Side-chain changes in a nanobody designed against a DUF4186 domain-containing protein

Target, a DUF4186 domain-containing protein from Bacillota: MPKKYMKDFENQQWDSSAIDGVILDLSNMEKVCTYEQIIDLYAYCLVHELSFHIQSLPAQLIKDKKLWNIPEEKRKEQAQRAQLELVFPIERSFSTWNDLKQSAFRSSFHLNKKLIAYARKKGMETLMAHALLLLEPRLFVPVLKNDGKQTPMKGHPVFVAQHATATCCRGCLEKWHHVPKERKLTAKEKQEVLMLQKEWIEKELERI

Starting nanobody (VHH): EVQLVESGGGLVQAGGSLRLSCVASGILFFDFNNAWYRQPPGNERDWVATITFDLPDYADSVKGRFTVSRDNAKNTLYLQMNSLEPEDTATYYCWDWFYDIWGQGTLVTVSS

Here is the predicted structure of the unmutated complex.
Amino acid sequence: MPKKYMKDFENQQWDSSAIDGVILDLSNMEKVCTYEQIIDLYAYCLVHELSFHIQSLPAQLIKDKKLWNIPEEKRKEQAQRAQLELVFPIERSFSTWNDLKQSAFRSSFHLNKKLIAYARKKGMETLMAHALLLLEPRLFVPVLKNDGKQTPMKGHPVFVAQHATATCCRGCLEKWHHVPKERKLTAKEKQEVLMLQKEWIEKELERI
Amino acid sequence: EVQLVESGGGLVQAGGSLRLSCVASGILFFDFNNAWYRQPPGNERDWVATITFDLPDYADSVKGRFTVSRDNAKNTLYLQMNSLEPEDTATYYCWDWFYDIWGQGTLVTVSS
């Protein structure tokens, strides 16, 4: 069966069962694109198990409320450097729930009633968009000062999920998931982090 | 340069209200984890309130009396403090999780 792909932000209300993935090509986008638009689509694809690839960035991108003008010759290269690829199916290499359950510390984390209500209200797509935004400036950088102390213990479902899944710091990623410190995560490693947090939150929501 | 500046502190009678503001420059407050802390005279800095995206959380001592909010369009974090008690007397500090930076503080004095 030929794979079906979407080429831009069209079909925002499409049936996810009708496509296999998204190839985002923003080279002809006339309007200014925001990074949050890309993240929202990435999060949608993650939750619905759709492959995701950015073929080209737009001429103008707003990221961190700053306007970036991206020269035509760099738009494909900068898309690749963003490392926002999703591949489904994925061969998982991170520690499993059976491995993580053996830690009393990791097993002690749960969503309280307030966080459960929040997660149900927002839905998993929004939570995964939140996760990517929270993790990019911290976990997903190659060097993080004060590693091991930067993830709160409470205050958002993603923070609790980070601790429960040993995706809270670069030290934990190395020990539990074999992601070396002091290099950028690969797109696959970012995908596995987010999938592990998503799956943990889903299990917590099913507990009651 | 990245900077947080608190304002709105002052002297108020018990039972009164104050609204603290924290304006960021050199960074943007959008959908980050931001918090208010306070340091009573001669004591350690205590957590007061946090907001992560649109989800607030509070220390037990201020629940129901204080409200944290953030206005991303104005790049400002707020703390609305109602039903103030003398025990609320402290220097209040704004904190940004992303940059791990603090403001200079604003003094709140609640007289009995």

The site combined helical target residues, including Lys114, Tyr118, Lys122, His130, Leu133, Leu134 and Phe159, with loop residues such as Asp64, Lys65, Pro137, Arg138 and Lys154 to His156. Residues are numbered sequentially along each chain, not by an antibody scheme. All structures and binding outcomes here are computed predictions, and none came from an assay. Each round made one change to the current lead, which at first was the starting nanobody.

Round 1 made Leu55Ile in CDR2, and predicted binding was greatly reduced. The leucine had rested against the target's Tyr118, whereas the variant could not be placed on the target with confidence. Isoleucine is the same size but branches closer to the backbone, which may have suited this loop poorly.

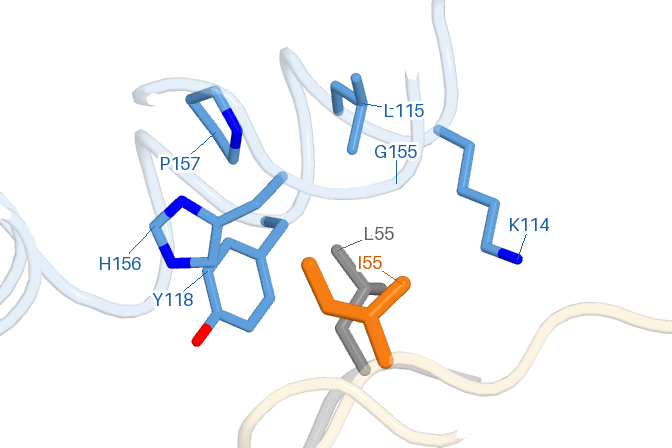
Leu55Ile near target Lys114, Tyr118 and His156, with the old side chain in gray, the new one in orange and target residues in blue. Each close-up shows one of several predicted models, with close polar atoms joined by dashes; the text counts only contacts that most of the models share.

In round 2, Asp31Trp in CDR1 was strongly disfavored by the calculation. The aspartate had only grazed the target's Leu134, and with tryptophan no reliable binding arrangement emerged. A large ring might seem a good partner for leucine, but there was perhaps no room for it.

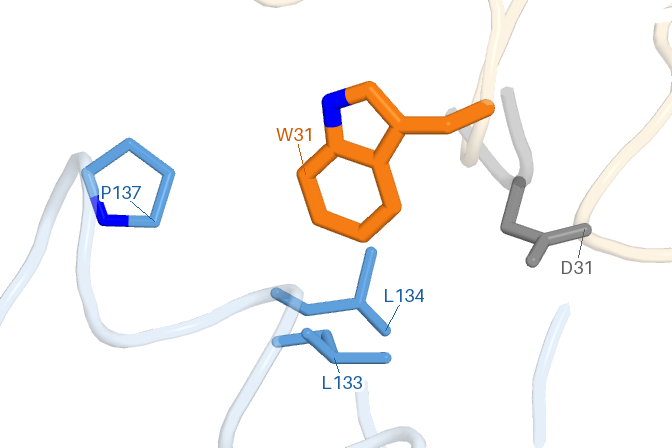
Asp31Trp, overlaid on the earlier pose, with target Leu133, Leu134 and Pro137.

Thr52Gln, the CDR2 change of round 3, was computed to be very unfavorable. Threonine had sat against the target's His156 and Phe159, and the glutamine variant's position was uncertain. The longer side chain probably did not fit a space suited to a compact one.

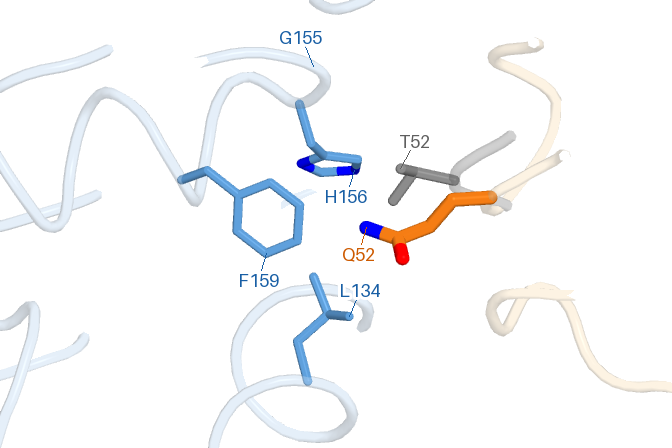
Thr52Gln with target Gly155, His156 and Phe159.

Round 4 tried Phe53Leu, also in CDR2, and predicted binding was reduced. The phenyl ring had lain among the target's His130, Leu133, Leu134 and His156, and no dependable complex was modelled without it. Leucine is also hydrophobic, but probably could not cover that patch as a broad, flat ring did.

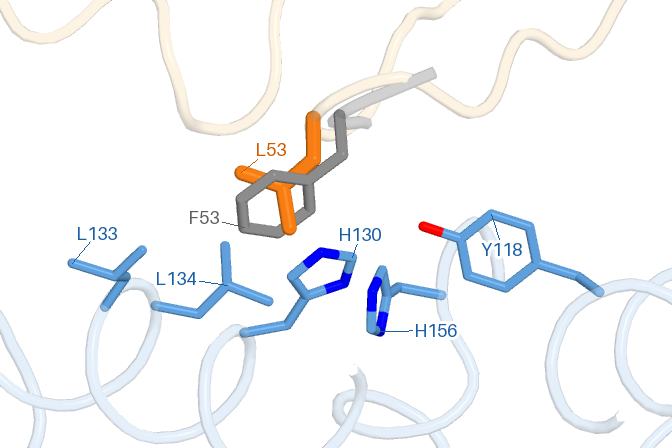
Phe53Leu with target His130, Leu133, Leu134 and His156.

Round 5 brought Trp97Tyr in CDR3, which was favored by the calculation and became the current lead. Tryptophan had touched the target's Leu134, Arg138 and Pro152, with a backbone hydrogen bond to Arg138. Tyrosine kept all of these, reached Phe159 and added a hydrogen bond to the backbone of Leu134. A smaller ring tipped with a hydroxyl apparently satisfied both the nonpolar and the polar parts of this surface.

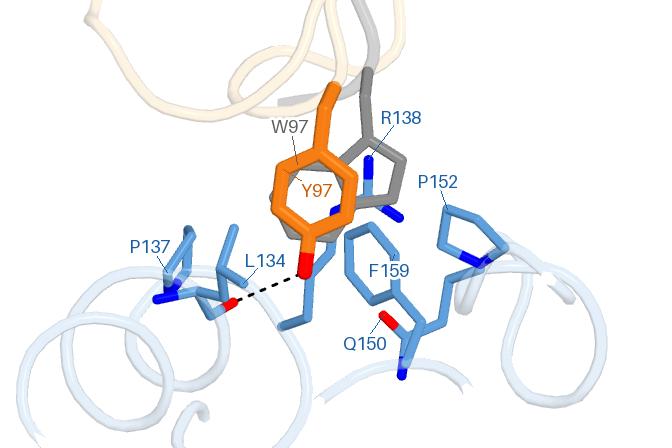
Trp97Tyr with target Leu134, Arg138, Pro152 and Phe159.

In round 6, Asn33Asp in CDR1 was computed to be unfavorable. Asparagine had leaned on the target's Phe159, while aspartate formed a salt bridge with Arg138 instead. Elsewhere, binder Leu55, Asp57 and Phe98 gained contacts with target His156, Gly155 and Asp64, respectively. However, binder Trp47 lost target Lys154, Asp57 lost its salt bridge to target Lys114, and Tyr97 lost its hydrogen bond to the Leu134 backbone. The new charge pair seems to have cost more across the interface than it supplied.

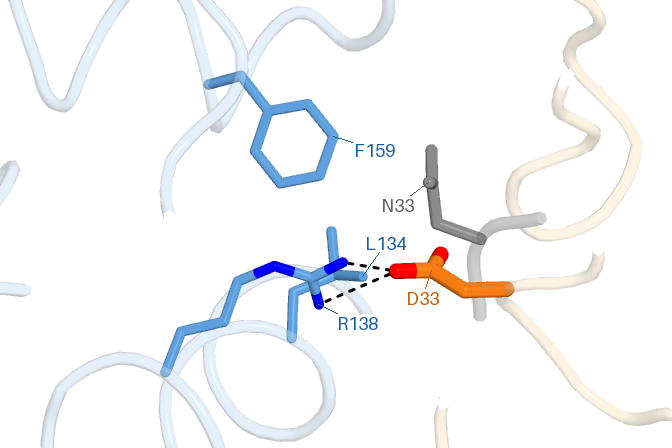
Asn33Asp with target Leu134, Arg138 and Phe159.

Predicted binding was sharply reduced by Leu28Gln, the CDR1 change of round 7. Both side chains lay against the target's Lys65, and binder Asp100 even gained a hydrogen bond to target Gln150. The contacts did not explain the drop.

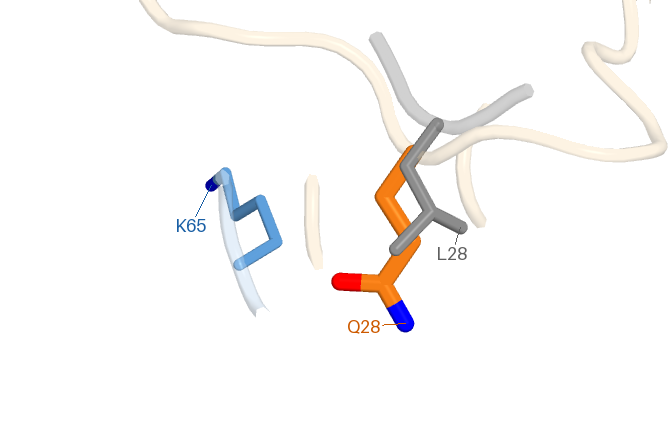
Leu28Gln beside target Lys65.

Round 8 tested Phe30Arg in CDR1, and the calculation strongly disfavored it. Phenylalanine had touched the target's Asp64, but the arginine variant had no well-defined position on the target. Although arginine can pair with aspartate, the neighboring Lys65 may have repelled it, or the loop may have needed the ring to hold its shape.

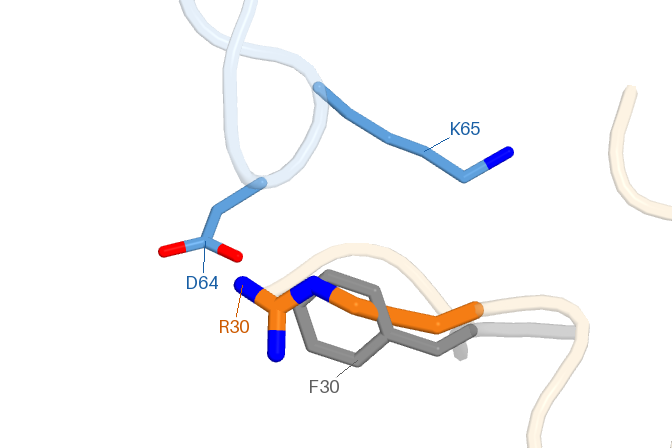
Phe30Arg with target Asp64 and Lys65.

Round 9 returned to Phe53Leu, now alongside Tyr97, and it was computed to be highly unfavorable. In the current lead the ring met the target's His130, Leu133 and Leu134, and leucine again left the complex uncertain. The change at position 97 had evidently not made this ring dispensable.

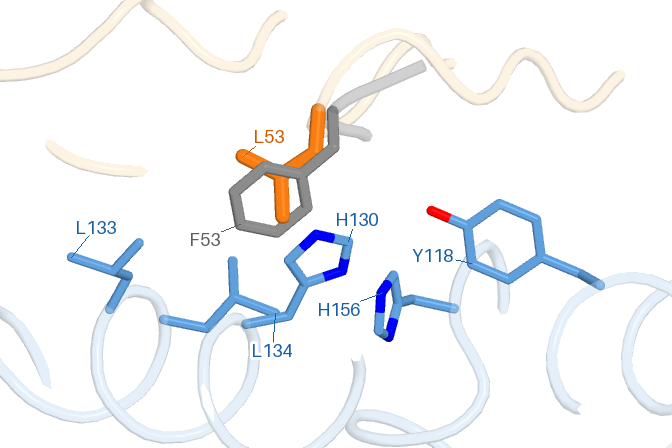
Phe53Leu, overlaid on the earlier pose, with target His130, Leu133 and Leu134.

Leu55Ile was repeated in round 10 on the lead carrying Tyr97, and predicted binding was greatly reduced. This time isoleucine could be seen keeping the contact with target Tyr118 and adding one with His156. In CDR1, binder Phe29 came to lie against target Asp64 and Lys65 but lost its backbone hydrogen bond to Lys65, and Phe30 lost touch with Asp64. These shifts suggest that the branching altered how the whole nanobody sat.

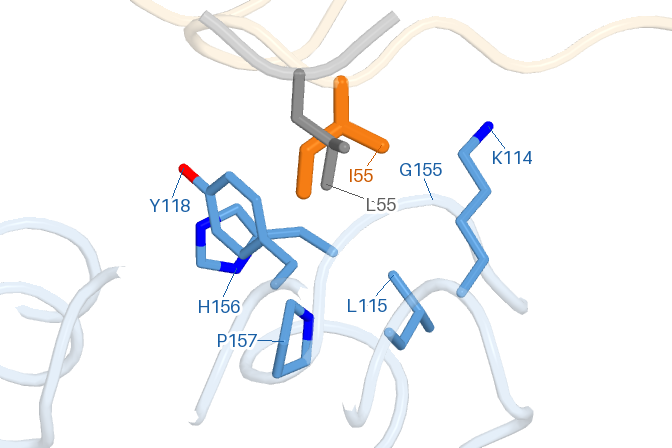
Leu55Ile with target Leu115, Tyr118 and His156.

With Leu55Met in round 11, predicted binding was essentially unchanged, and the lead kept its leucine. Methionine extended the contact from the target's Tyr118 to Lys114 and Leu115, while binder Thr52 lost contact with target Phe159. A flexible, unbranched chain appeared to be tolerated, though its wider reach brought no net gain.

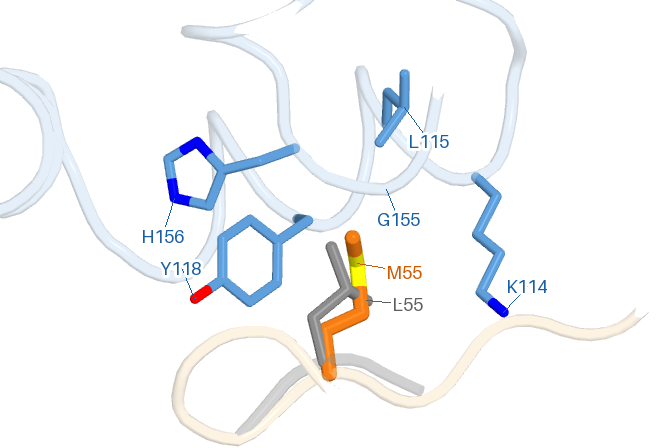
Leu55Met with target Lys114, Leu115 and Tyr118.

In round 12, Asp54His in CDR2 was heavily disfavored by the calculation. Aspartate had made a hydrogen bond to the target's Tyr118 and a salt bridge with Lys122, and the histidine variant could not be positioned reliably. Histidine is bulkier and lacks the negative charge, so it probably could not serve both partners.

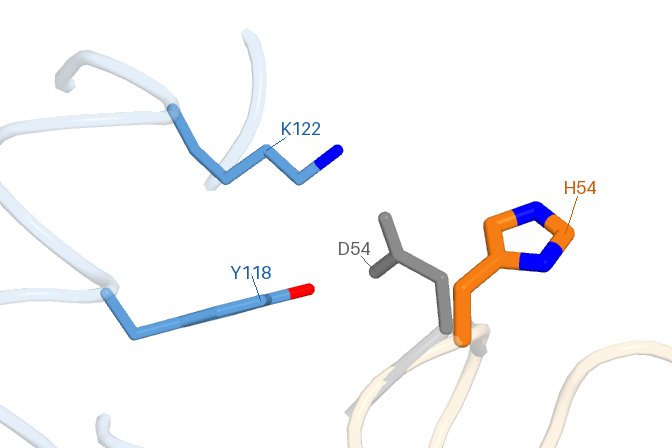
Asp54His, overlaid on the earlier pose, with target Tyr118 and Lys122.

Round 13 made Pro56Asp in CDR2, which improved predicted binding and joined Tyr97 in the current lead. Both residues hydrogen-bonded to the target's Lys114 through their backbone. Binder Asp100 gained a hydrogen bond to target Gln150, and binder Phe29 lost its backbone bond to Lys65. The new aspartate formed no salt bridge, so the contacts gave no clear reason for the gain. A negative charge near the target's lysines, or a less constrained loop, may have helped.

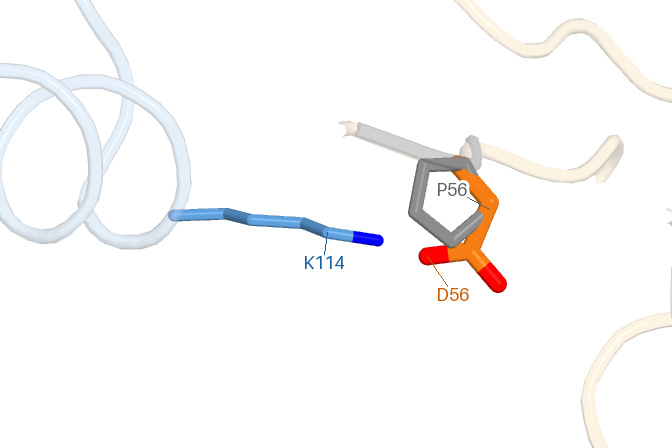
Pro56Asp beside target Lys114.

Thr52Asp, in round 14, was computed to be very unfavorable. By then the threonine was hydrogen-bonded to the backbone of target Gly155 as well as touching His156, and replacing it left no trustworthy model of the complex. Aspartate cannot normally donate a hydrogen bond as a hydroxyl does. Taken with the glutamine result, this suggested a need for both threonine's compact shape and its hydroxyl.

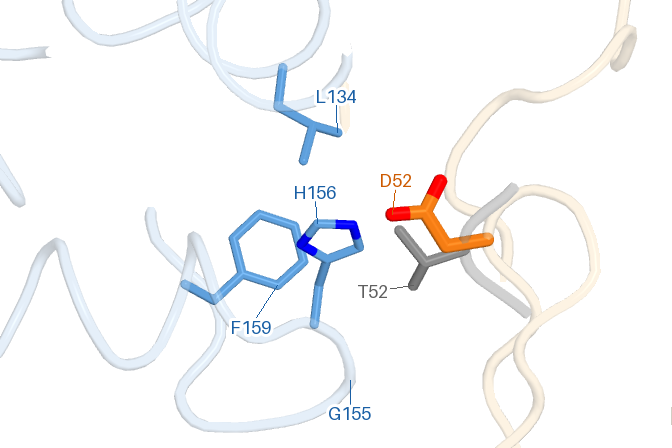
Thr52Asp, overlaid on the earlier pose, with target Gly155, His156 and Phe159.

The calculation favored Phe98Lys, the CDR3 change of round 15, and it was carried forward. Phenylalanine had rested against the target's Pro137. Lysine preserved that contact and added a salt bridge with target Asp64. Its hydrocarbon stem could plausibly stand in for the ring while its charged tip reached an acidic partner.

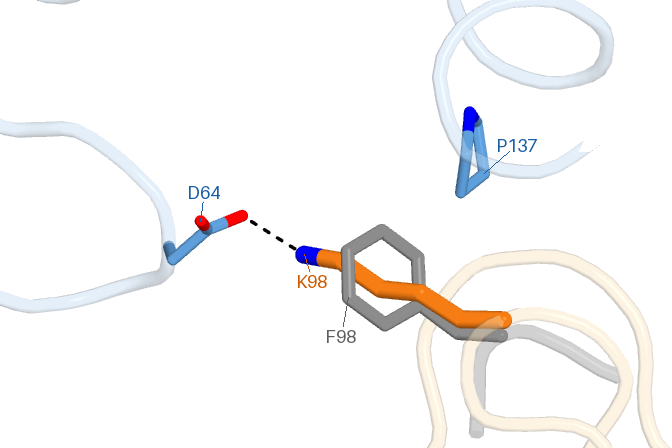
Phe98Lys with target Asp64 and Pro137.

In round 16, Phe32Leu in CDR1 improved predicted binding and was also added to the current lead. Old and new side chains both touched the target's Leu133, so the contacts did not account for the difference. The smaller hydrophobic residue may simply have fitted more comfortably.

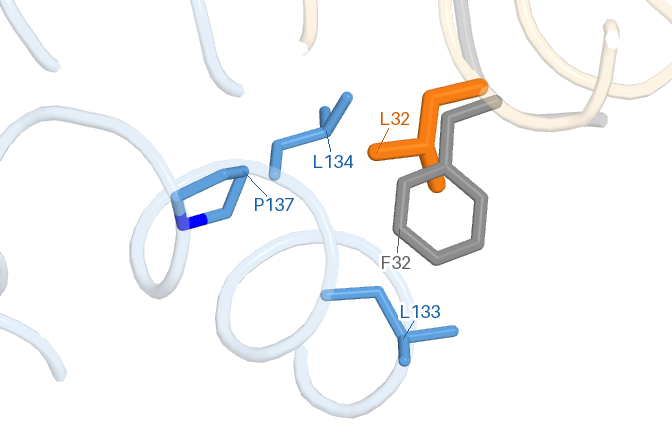
Phe32Leu with target Leu133, Leu134 and Pro137.

Round 17 tried Leu55Tyr, and predicted binding was much reduced. Leucine had still been lying against the target's Tyr118, but with tyrosine the nanobody's placement became uncertain. Together with the isoleucine and methionine results, this suggested room for a nonpolar chain that is slim near the backbone, but not for a rigid ring.

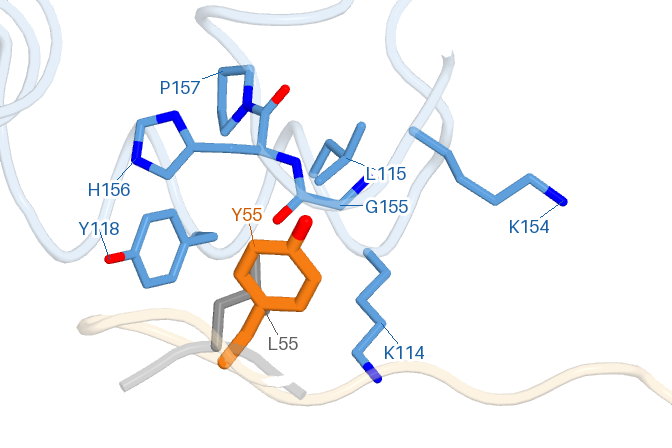
Leu55Tyr, overlaid on the earlier pose, with target Lys114, Tyr118 and His156.

The best design overall was the lead from round 16, carrying Phe32Leu, Pro56Asp, Trp97Tyr and Phe98Lys. Its predicted binding was greatly improved over the start, and its interface was modelled with confidence.

Final nanobody: EVQLVESGGGLVQAGGSLRLSCVASGILFFDLNNAWYRQPPGNERDWVATITFDLDDYADSVKGRFTVSRDNAKNTLYLQMNSLEPEDTATYYCWDYKYDIWGQGTLVTVSS

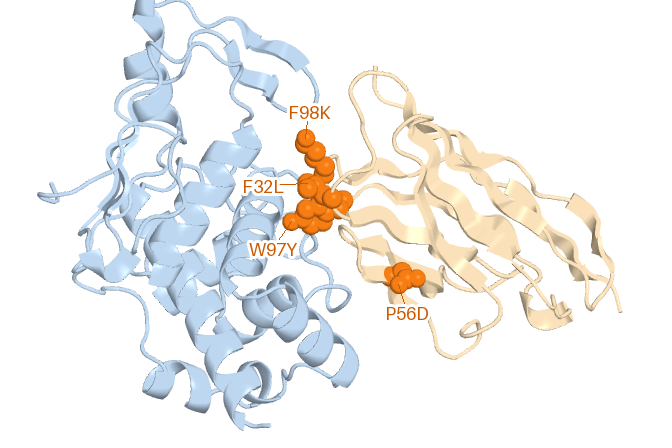
The whole final complex, with the target in pale blue, the binder in pale orange and side chains that differ from the start as orange spheres.

For this target, the predictions favored an interface carried by CDR2 and CDR3. In CDR2, that meant a compact hydroxyl-bearing threonine at 52 against target Gly155 and His156, an aromatic ring at 53 on the patch around Leu133 and Leu134, and leucine or methionine at 55 against Tyr118. Acidic residues suited the target's lysines, with binder Asp54 paired to Lys122, Asp57 paired to Lys114, and aspartate preferred over proline at 56. In CDR3, the predictions favored tyrosine at 97, bonded to the target's Leu134 backbone, and lysine at 98, spanning Pro137 and Asp64. In CDR1, they favored leucine at 32 and keeping Leu28, Phe30, Asp31 and Asn33.

The changes to avoid, by the same predictions, were glutamine or aspartate at 52, loss of the ring at 53 or the acid at 54, and isoleucine or tyrosine at 55. So were the polar or charged replacements tried at 28, 30 and 33, and tryptophan at 31. New bonds accompanied a predicted gain at 97 and 98, where the existing contacts survived, but an added contact alone was no guarantee.